# Fitting a minibinder to a DUF4376 domain-containing protein

This site on a bacterial DUF4376 domain-containing protein mixes oily side chains, acidic loops and exposed backbone. A binder must cover nonpolar surface while compensating polar groups for the water they lose.

Target sequence: MYAVYVKIDGERNITMVNSDTFLGDPVPEGWIKVDEGTGDAYFLAQNNYLPQPLVTDDGKYRWRLDGSGQIVENDLTPTLDELKAVKRAEIAAARYAAEIAGIALNGALIRTDRESQALITGAALAASQSEDETYSVTWKAKSGFVTLSAAQVIAVAQAVRQHVQSSFDREAALQAAIDAAATEAELNGITW

Starting 64-residue minibinder: MTKRELIEAYIEELEEMYEEGKLSPKQANLLEQLIEAFENADDLTEEMLISILQQLIYIVYENR

Backbone model:
């Protein structure tokens, strides 16, 4: 015969389950007795007493102890606001992926990762400040090393800046659409 | 190495994985429950140690 105990949080969600066998004597403060029984579900209660884990993969509690001492299921249906938070994160991640995906310019594949963005900005600044009409720089593109004139460096930097700005402009429009969505169906139609 | 020492080693590995963000909330909660079971019992029998160890190993395998 094993006694099953639970711990609850301030909202009465069940956060732990254990049998008396694993709790010591006396049972520590904060544990509430909920059942007695025999067999492995009662002995190994931590993962076996309830038919589903205590916490979902996305961090919600499945069970609570109601005012009468009964174990009841929580309503796990996502709210529209919760769904919006997920969509906002997805759109931000898609923007980052697009931002750093690179661009094609005059047959060359130009990197647009954050380090490359910084490097091309610095090269364009140097090029714009140079008084040497023969100024050039060797640049590492996705396709290999290329030599760029001052005008070419500045053009690459402008194209990269425009690409990054376009990525954020698209995200801003989609985040506004998420804010305005009134239904799950409207929200599901918002994609990168 | 004893079962206790193995349990302690797996707990240490899983706590590191948790700090690195590699455990789901479900896995982190189960880990916390198993640590509580291991630390609170007055006396851990062989059957109790095997149960704790098997569940810890399962969490590690889910993430490899």
């Amino acid at each position: 015969m094993y006694a099953v105990y639970v711990k609850i949080d301030g909202e009465r969600n069940i956060t732990m389950v254990n049998s008396d066998t694993f709790l010591g004597d006396p049972v520590p403060e904060g544990w509430i007795k909920v059942d007695e029984g025999t067999g492995d579900a009662y002995f190994l209660a931590q993962n076996n007493y309830l038919p589903q884990p205590l916490v979902t993969d996305d961090g919600k509690y499945r069970w609570r102890l109601d005012g009468s001492g009964q174990i009841v299921e929580n309503d796990l249906t996502p709210t529209l606001d919760e769904l919006k938070a997920v969509k906002r994160a997805e759109i931000a991640a898609a923007r980052y992926a697009a931002e750093i995906a690179g661009i094609a310019l005059n047959g060359a594949l130009i990197r647009t990762d954050r380090e490359s963005q910084a490097l091309i900005t610095g090269a364009a600044l140097a090029a714009s400040q140079s008084e040497d009409e023969t100024y050039s720089v060797t640049w590492k593109a996705k396709s290999g090393f290329v030599t760029l004139s001052a005008a070419q460096v500045i053009a690459v930097a402008q194209a990269v800046r425009q690409h990054v700005q376009s990525s954020f402009d698209r995200e801003a429009a989609l985040q506004a659409a998420i804010d305005a969505a009134a239904t799950e169906a409207e929200l599901n139609g918002i994609t990168w | 190495m004893t079962k206790r020492e193995l349990i302690e080693a797996y707990i240490e590995e899983l706590e590191e994985m948790y700090e690195e963000g590699k455990l789901s909330p479900k896995q982190a909660n189960l880990l916390e429950q198993l640590i509580e079971a291991f630390e609170n019992a007055d006396d851990l029998t062989e059957e109790m140690l095997i149960s704790i160890l098997q569940q810890l190993i399962y969490i590690v395998y889910e993430n490899r």

All structures and binding outcomes here are computed, not measured. Each round edits the incumbent, the best binder so far, and edits carry forward only when they improve on it.

## Round 1

Does changing asparagine 29 to arginine and glutamine 33 to methionine improve recognition of the target?

Prediction: No, recognition worsens greatly. The binder's Asn29 and Gln33, on helix 2, hydrogen-bond to the target backbone at Thr15 and Val17. Losing these bonds may matter, but the variant cannot be placed reliably.

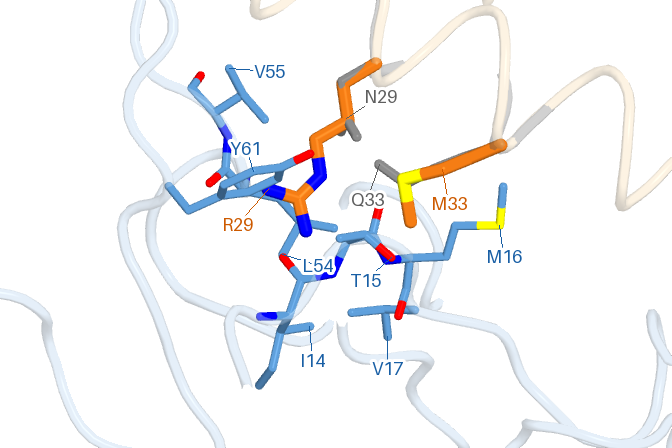
Asparagine 29 to arginine and glutamine 33 to methionine, overlaid on the incumbent's pose, with old side chains gray, new ones orange, and target residues including Thr15 and Val17 blue. Dashes in these pictures mark polar contacts in a single prediction; the text follows the consensus of the predictions, so the two can differ.

## Round 2

If we change aspartate 42 to leucine and glutamine 55 to valine, do we lose affinity?

Prediction: Yes, affinity falls sharply. The binder's loop residue Asp42 hydrogen-bonds to the backbone of target Asp25, which a leucine side chain cannot do. Its Gln55 only grazes target Asn47. With no dependable pose, the cause remains uncertain.

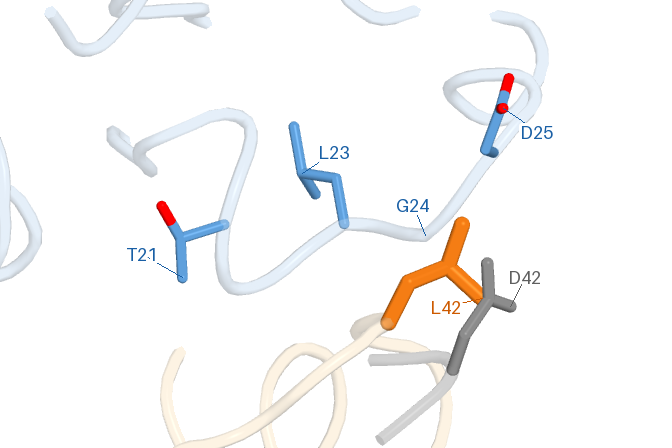
Aspartate 42 to leucine, overlaid on the incumbent's pose near target Gly24 and Asp25.

## Round 3

Relative to the incumbent, would changing alanine 37 to proline and alanine 41 to asparagine raise or lower binding?

Prediction: Raise it, most likely. The binder's Pro37 keeps alanine's contact with target Phe22, though not Gln46. In the following loop, Asn41 hydrogen-bonds to the target backbone at both Thr21 and Phe22, where alanine bonds only to Phe22. This may secure the loop, although neither edit is isolated. Both carry forward.

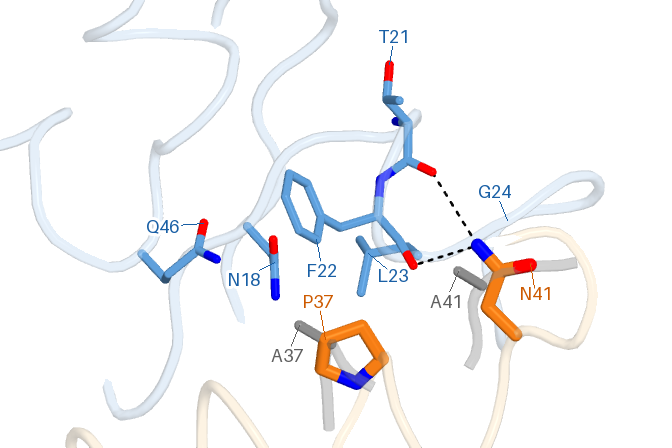
Alanine 37 to proline and alanine 41 to asparagine, beside target Thr21 and Phe22.

## Round 4

Does changing proline 25 to leucine and glutamate 47 to aspartate improve recognition?

Prediction: No, it becomes much worse. The binder's Leu25, early in helix 2, stays against the target's Asp57–Gly59 loop. On helix 3, Asp47 loses glutamate's contact with target Phe43, perhaps because it is shorter.

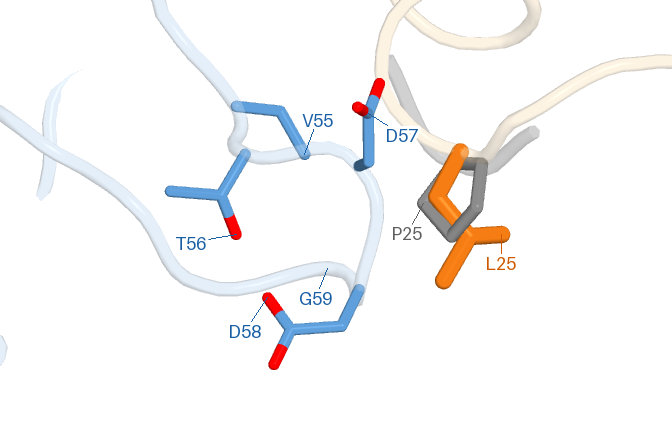
Proline 25 to leucine, beside target Asp57, Asp58 and Gly59.

## Round 5

If we change serine 24 to lysine and proline 25 to aspartate, do we lose affinity?

Prediction: Yes, a great deal. Neither new residue holds a target contact, and proline's packing disappears. The target's Asp57 and Asp58 plausibly repel the added carboxylate.

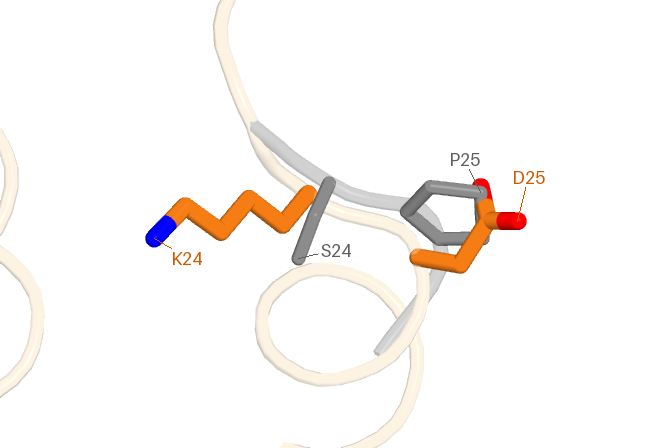
Serine 24 to lysine and proline 25 to aspartate, with the old binder overlaid on the new pose and no target residue close enough to draw.

## Round 6

Would changing glutamate 32 to threonine and asparagine 41 to glutamine raise or lower binding?

Prediction: Lower it substantially, most likely. The binder's Thr32 still meets target Met16, but Gln41 bonds to the target backbone at Gly24 instead of Thr21 and Phe22. The longer amide may shift the binder, since helix 2 also loses contacts.

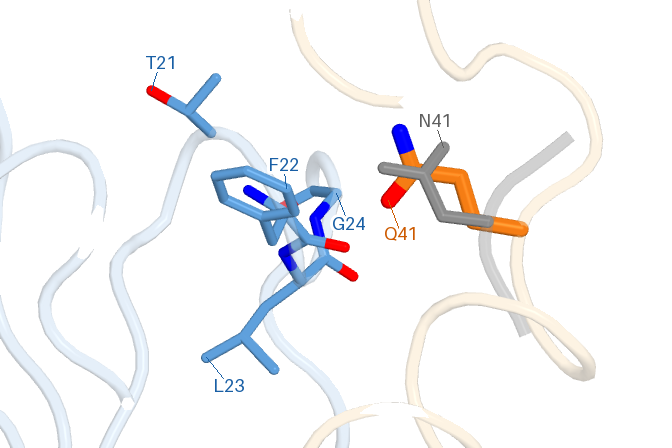
Asparagine 41 to glutamine, near target Thr21, Phe22 and Gly24.

## Round 7

Does changing serine 24 to lysine and proline 25 to alanine improve recognition?

Prediction: No; recognition is essentially unaffected. Proline's packing goes, but the binder gains a Lys24 salt bridge and an Ala25 backbone hydrogen bond, both with target Asp57. Only position 25 differs from round 5, implicating aspartate in that loss.

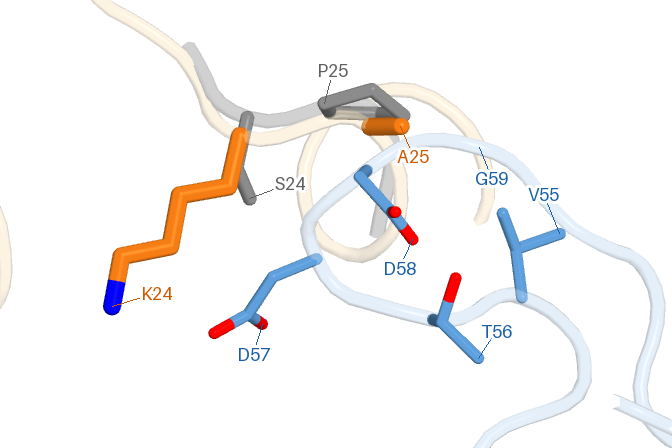
Serine 24 to lysine and proline 25 to alanine, beside target Asp57.

## Round 8

If we change lysine 26 to alanine and asparagine 41 to leucine, do we lose affinity?

Prediction: Yes, affinity drops steeply. The binder's Ala26 gives up a salt bridge with target Asp57, while Leu41 touches target Phe22 without asparagine's hydrogen bonds. The binder's Leu44 also leaves that ring. Any of these losses could contribute.

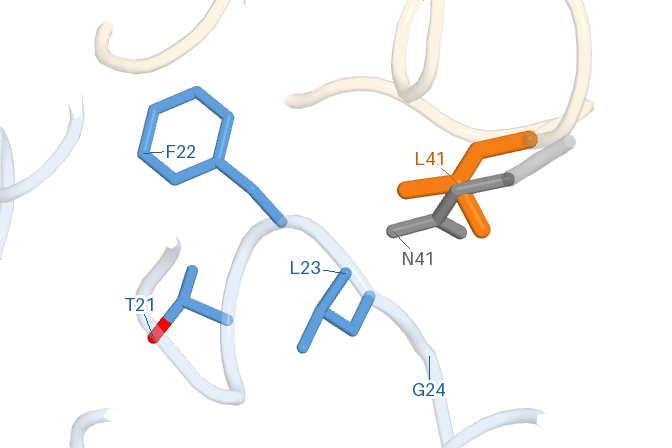
Asparagine 41 to leucine, beside target Thr21 and Phe22.

## Round 9

Would changing lysine 26 to tyrosine and glutamate 47 to leucine raise or lower binding?

Prediction: Lower it, most likely. The binder's Tyr26 still rests on target Pro53 but loses the salt bridge, and Leu47 loses target Phe43. The added hydrophobic surface finds no new partner.

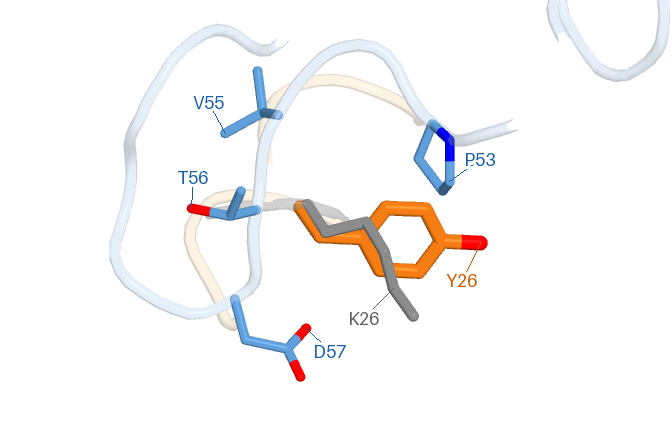
Lysine 26 to tyrosine, near target Pro53 and Asp57.

## Round 10

Does changing proline 25 to arginine and glutamate 47 to tryptophan improve recognition?

Prediction: No, recognition worsens markedly. The binder's Arg25 remains against the target's acidic loop, but Trp47 finds no lasting contact. As with aspartate and leucine here, losing target Phe43 accompanies the decline, though always alongside another edit.

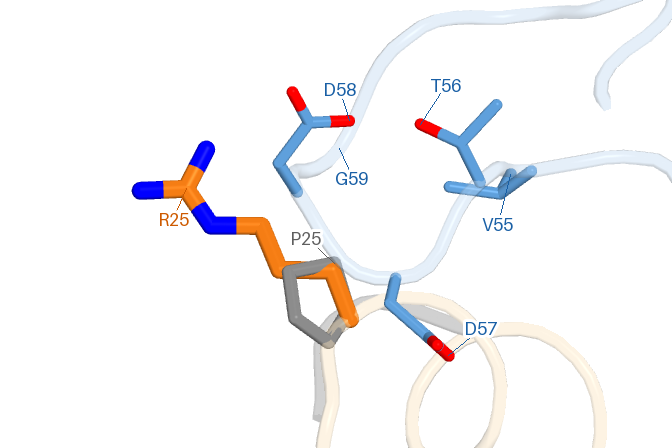
Proline 25 to arginine, beside target Asp57, Asp58 and Gly59.

## Round 11

If we change asparagine 29 to aspartate and leucine 44 to lysine, do we lose affinity?

Prediction: Yes, severely. No reliable pose emerges. The binder's Asp29 side chain cannot donate asparagine's hydrogen bond to target Thr15, and Lys44 puts charge where leucine covers target Phe22. Either could disrupt docking.

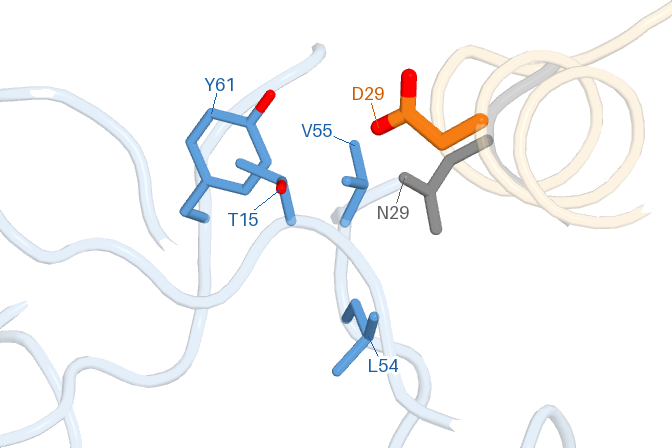
Asparagine 29 to aspartate, overlaid on the incumbent's pose near target Thr15 and Val55.

## Round 12

Would changing proline 25 to arginine and leucine 30 to tyrosine raise or lower binding?

Prediction: Probably lower it, by a wide margin. The binder's Tyr30 adds a hydrogen bond to target Asn47, but Arg25 keeps only Gly59 of proline's target partners, and the binder's Gln33 leaves target Gln46. The extra bulk may displace helix 2.

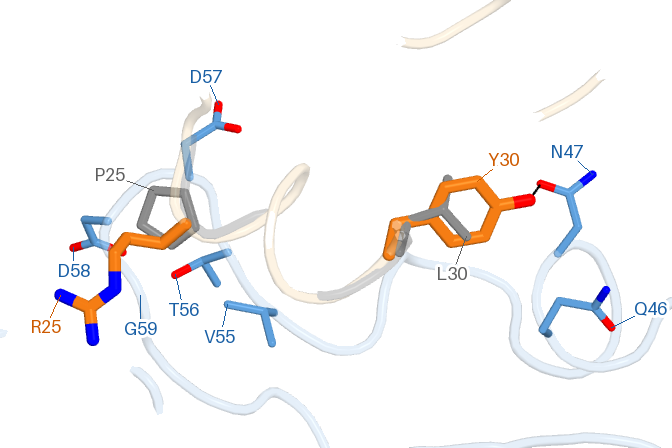
Proline 25 to arginine and leucine 30 to tyrosine, near target Gln46, Asn47 and Gly59.

## Round 13

Does changing proline 25 to lysine and glutamine 33 to asparagine improve recognition?

Prediction: No; it stays about the same. The binder's Lys25 remains on the acidic loop, and Asn33 preserves both the packing against target Met16 and the bond to the Val17 backbone, which may explain the tolerance.

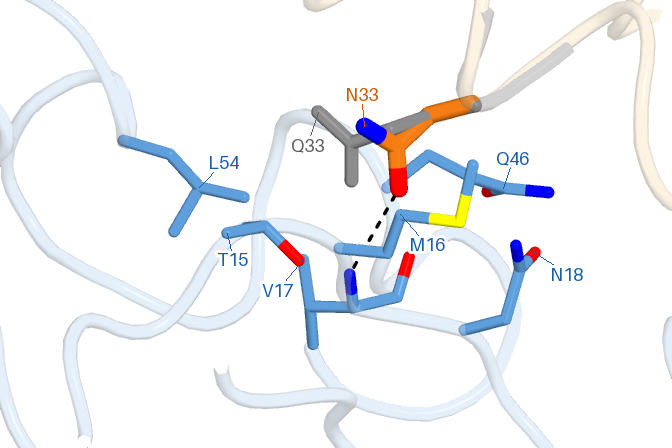
Glutamine 33 to asparagine, beside target Met16, Val17 and Asn18.

## Round 14

If we change lysine 26 to serine and glutamine 33 to methionine, do we lose affinity?

Prediction: No, we gain it. The binder's Ser26 forfeits the salt bridge. Its Met33 trades the hydrogen bond to target Val17 for added packing against Val17 and Leu54, while its backbone bonds to target Asn18. Better nonpolar burial may outweigh the losses, though neither edit is isolated. Both carry forward.

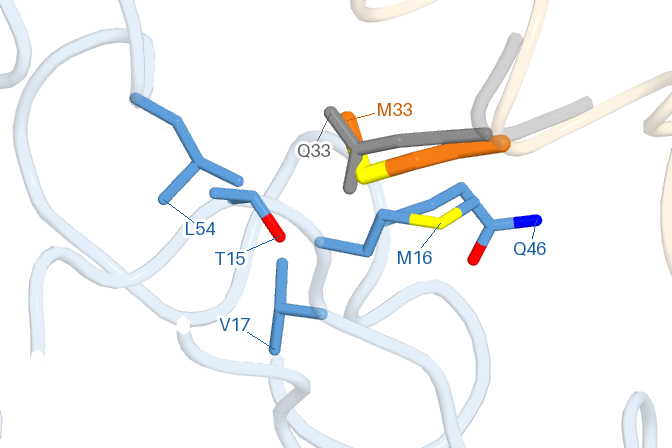
Glutamine 33 to methionine, among target Met16, Val17, Gln46 and Leu54.

## Round 15

Would changing asparagine 29 to arginine and methionine 48 to lysine raise or lower binding?

Prediction: Lower it greatly, most likely. The variant has no trustworthy pose. The binder loses Asn29, its link to target Thr15, and gains a charge where Met48 lies against target Phe22 and Phe43. Both are plausible costs.

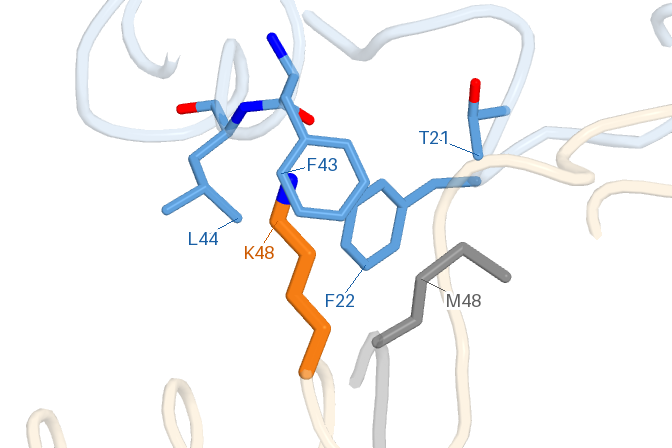
Methionine 48 to lysine, overlaid on the incumbent's pose near target Phe22 and Phe43.

## Round 16

Does changing glutamate 32 to lysine and proline 37 to tyrosine improve recognition?

Prediction: No, it is far worse. In the incumbent, Glu32 touches target Met16 and Pro37 touches target Phe22. Tyrosine may crowd that ring, or the charge reversal may interfere; the pose is too uncertain to tell.

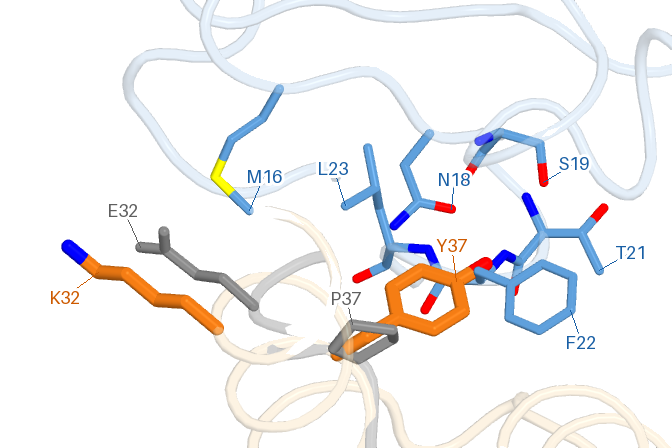
Glutamate 32 to lysine and proline 37 to tyrosine, overlaid on the incumbent's pose near target Met16 and Phe22.

## Round 17

If we change glutamine 27 to aspartate and glutamate 32 to aspartate, do we lose affinity?

Prediction: No, affinity is roughly kept. Binder position 27 has no persistent target contact either way. The binder's Asp32 and Glu36 draw back from target Met16, suggesting that these contacts are peripheral.

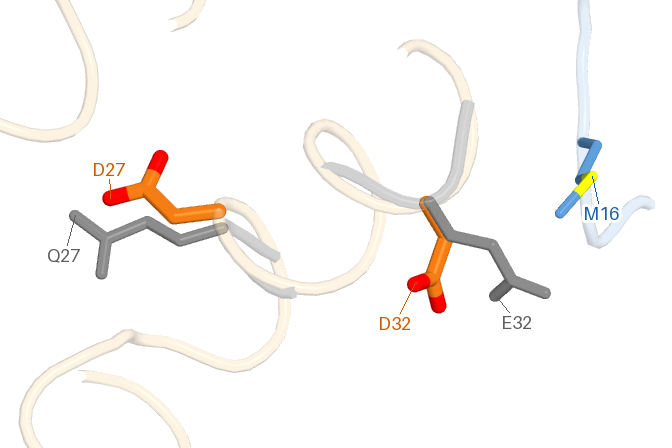
Glutamine 27 to aspartate and glutamate 32 to aspartate, with target Met16.

## Round 18

Would changing methionine 48 to lysine and isoleucine 50 to arginine raise or lower binding?

Prediction: Lower it sharply, most likely. The binder's Lys48 keeps methionine's neighbors and hydrogen-bonds to target Thr21, but Asn41 loses its own bond there. Burying charge beside the target's phenylalanines may be costly. Binder position 50 stays off the interface, though arginine could affect the fold.

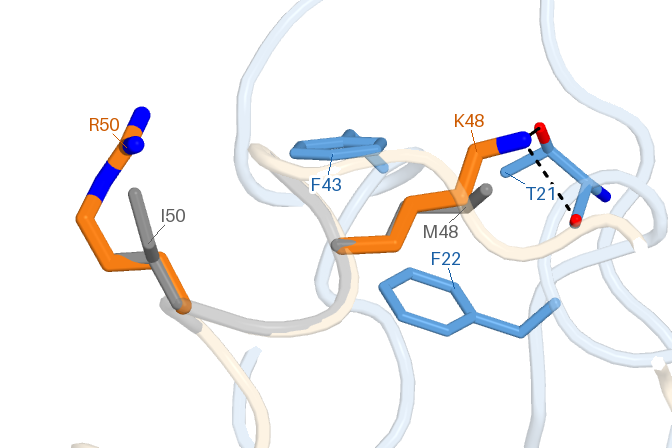
Methionine 48 to lysine and isoleucine 50 to arginine, with target Thr21, Phe22 and Phe43.

## What this target wants

The best design carries the edits of rounds 3 and 14 (Ser26, Met33, Pro37 and Asn41). It is predicted to bind better than the start, with a confidently modelled interface.

Final sequence: MTKRELIEAYIEELEEMYEEGKLSPSQANLLEMLIEPFENNDDLTEEMLISILQQLIYIVYENR

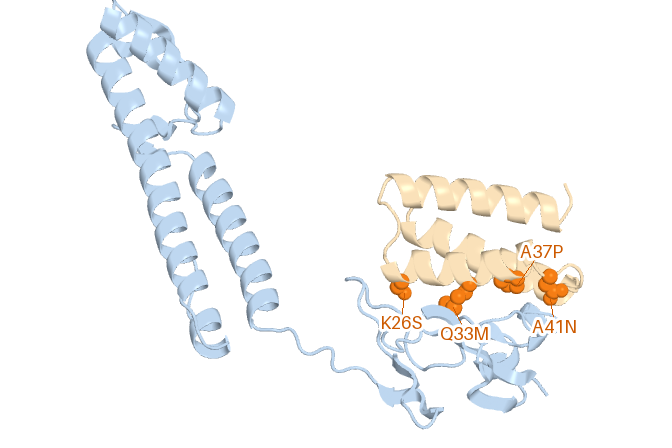
The final complex, with the target pale blue, the binder pale orange and side chains that differ from the start as orange spheres.

Because the edits come in pairs, preferences at single positions are mostly inferences. The predictions favor nonpolar cover for target Phe22, supplied by the binder's compact Pro37 with Leu44, Met48 and Ile52. They also favor a flexible hydrophobe at binder position 33, against target Met16, Val17 and Leu54, and short amides at 29 and 41 to hydrogen-bond with the target backbone. The binder's Leu30 and Glu47 appear worth keeping, while the Lys26 salt bridge seems dispensable.

The predictions disfavor aspartate at binder position 25, where proline, alanine and lysine all appear acceptable. They also disfavor designs with leucine or arginine there, charge at 29, 44 or 48, tyrosine at 30 or 37, or glutamine or leucine at 41.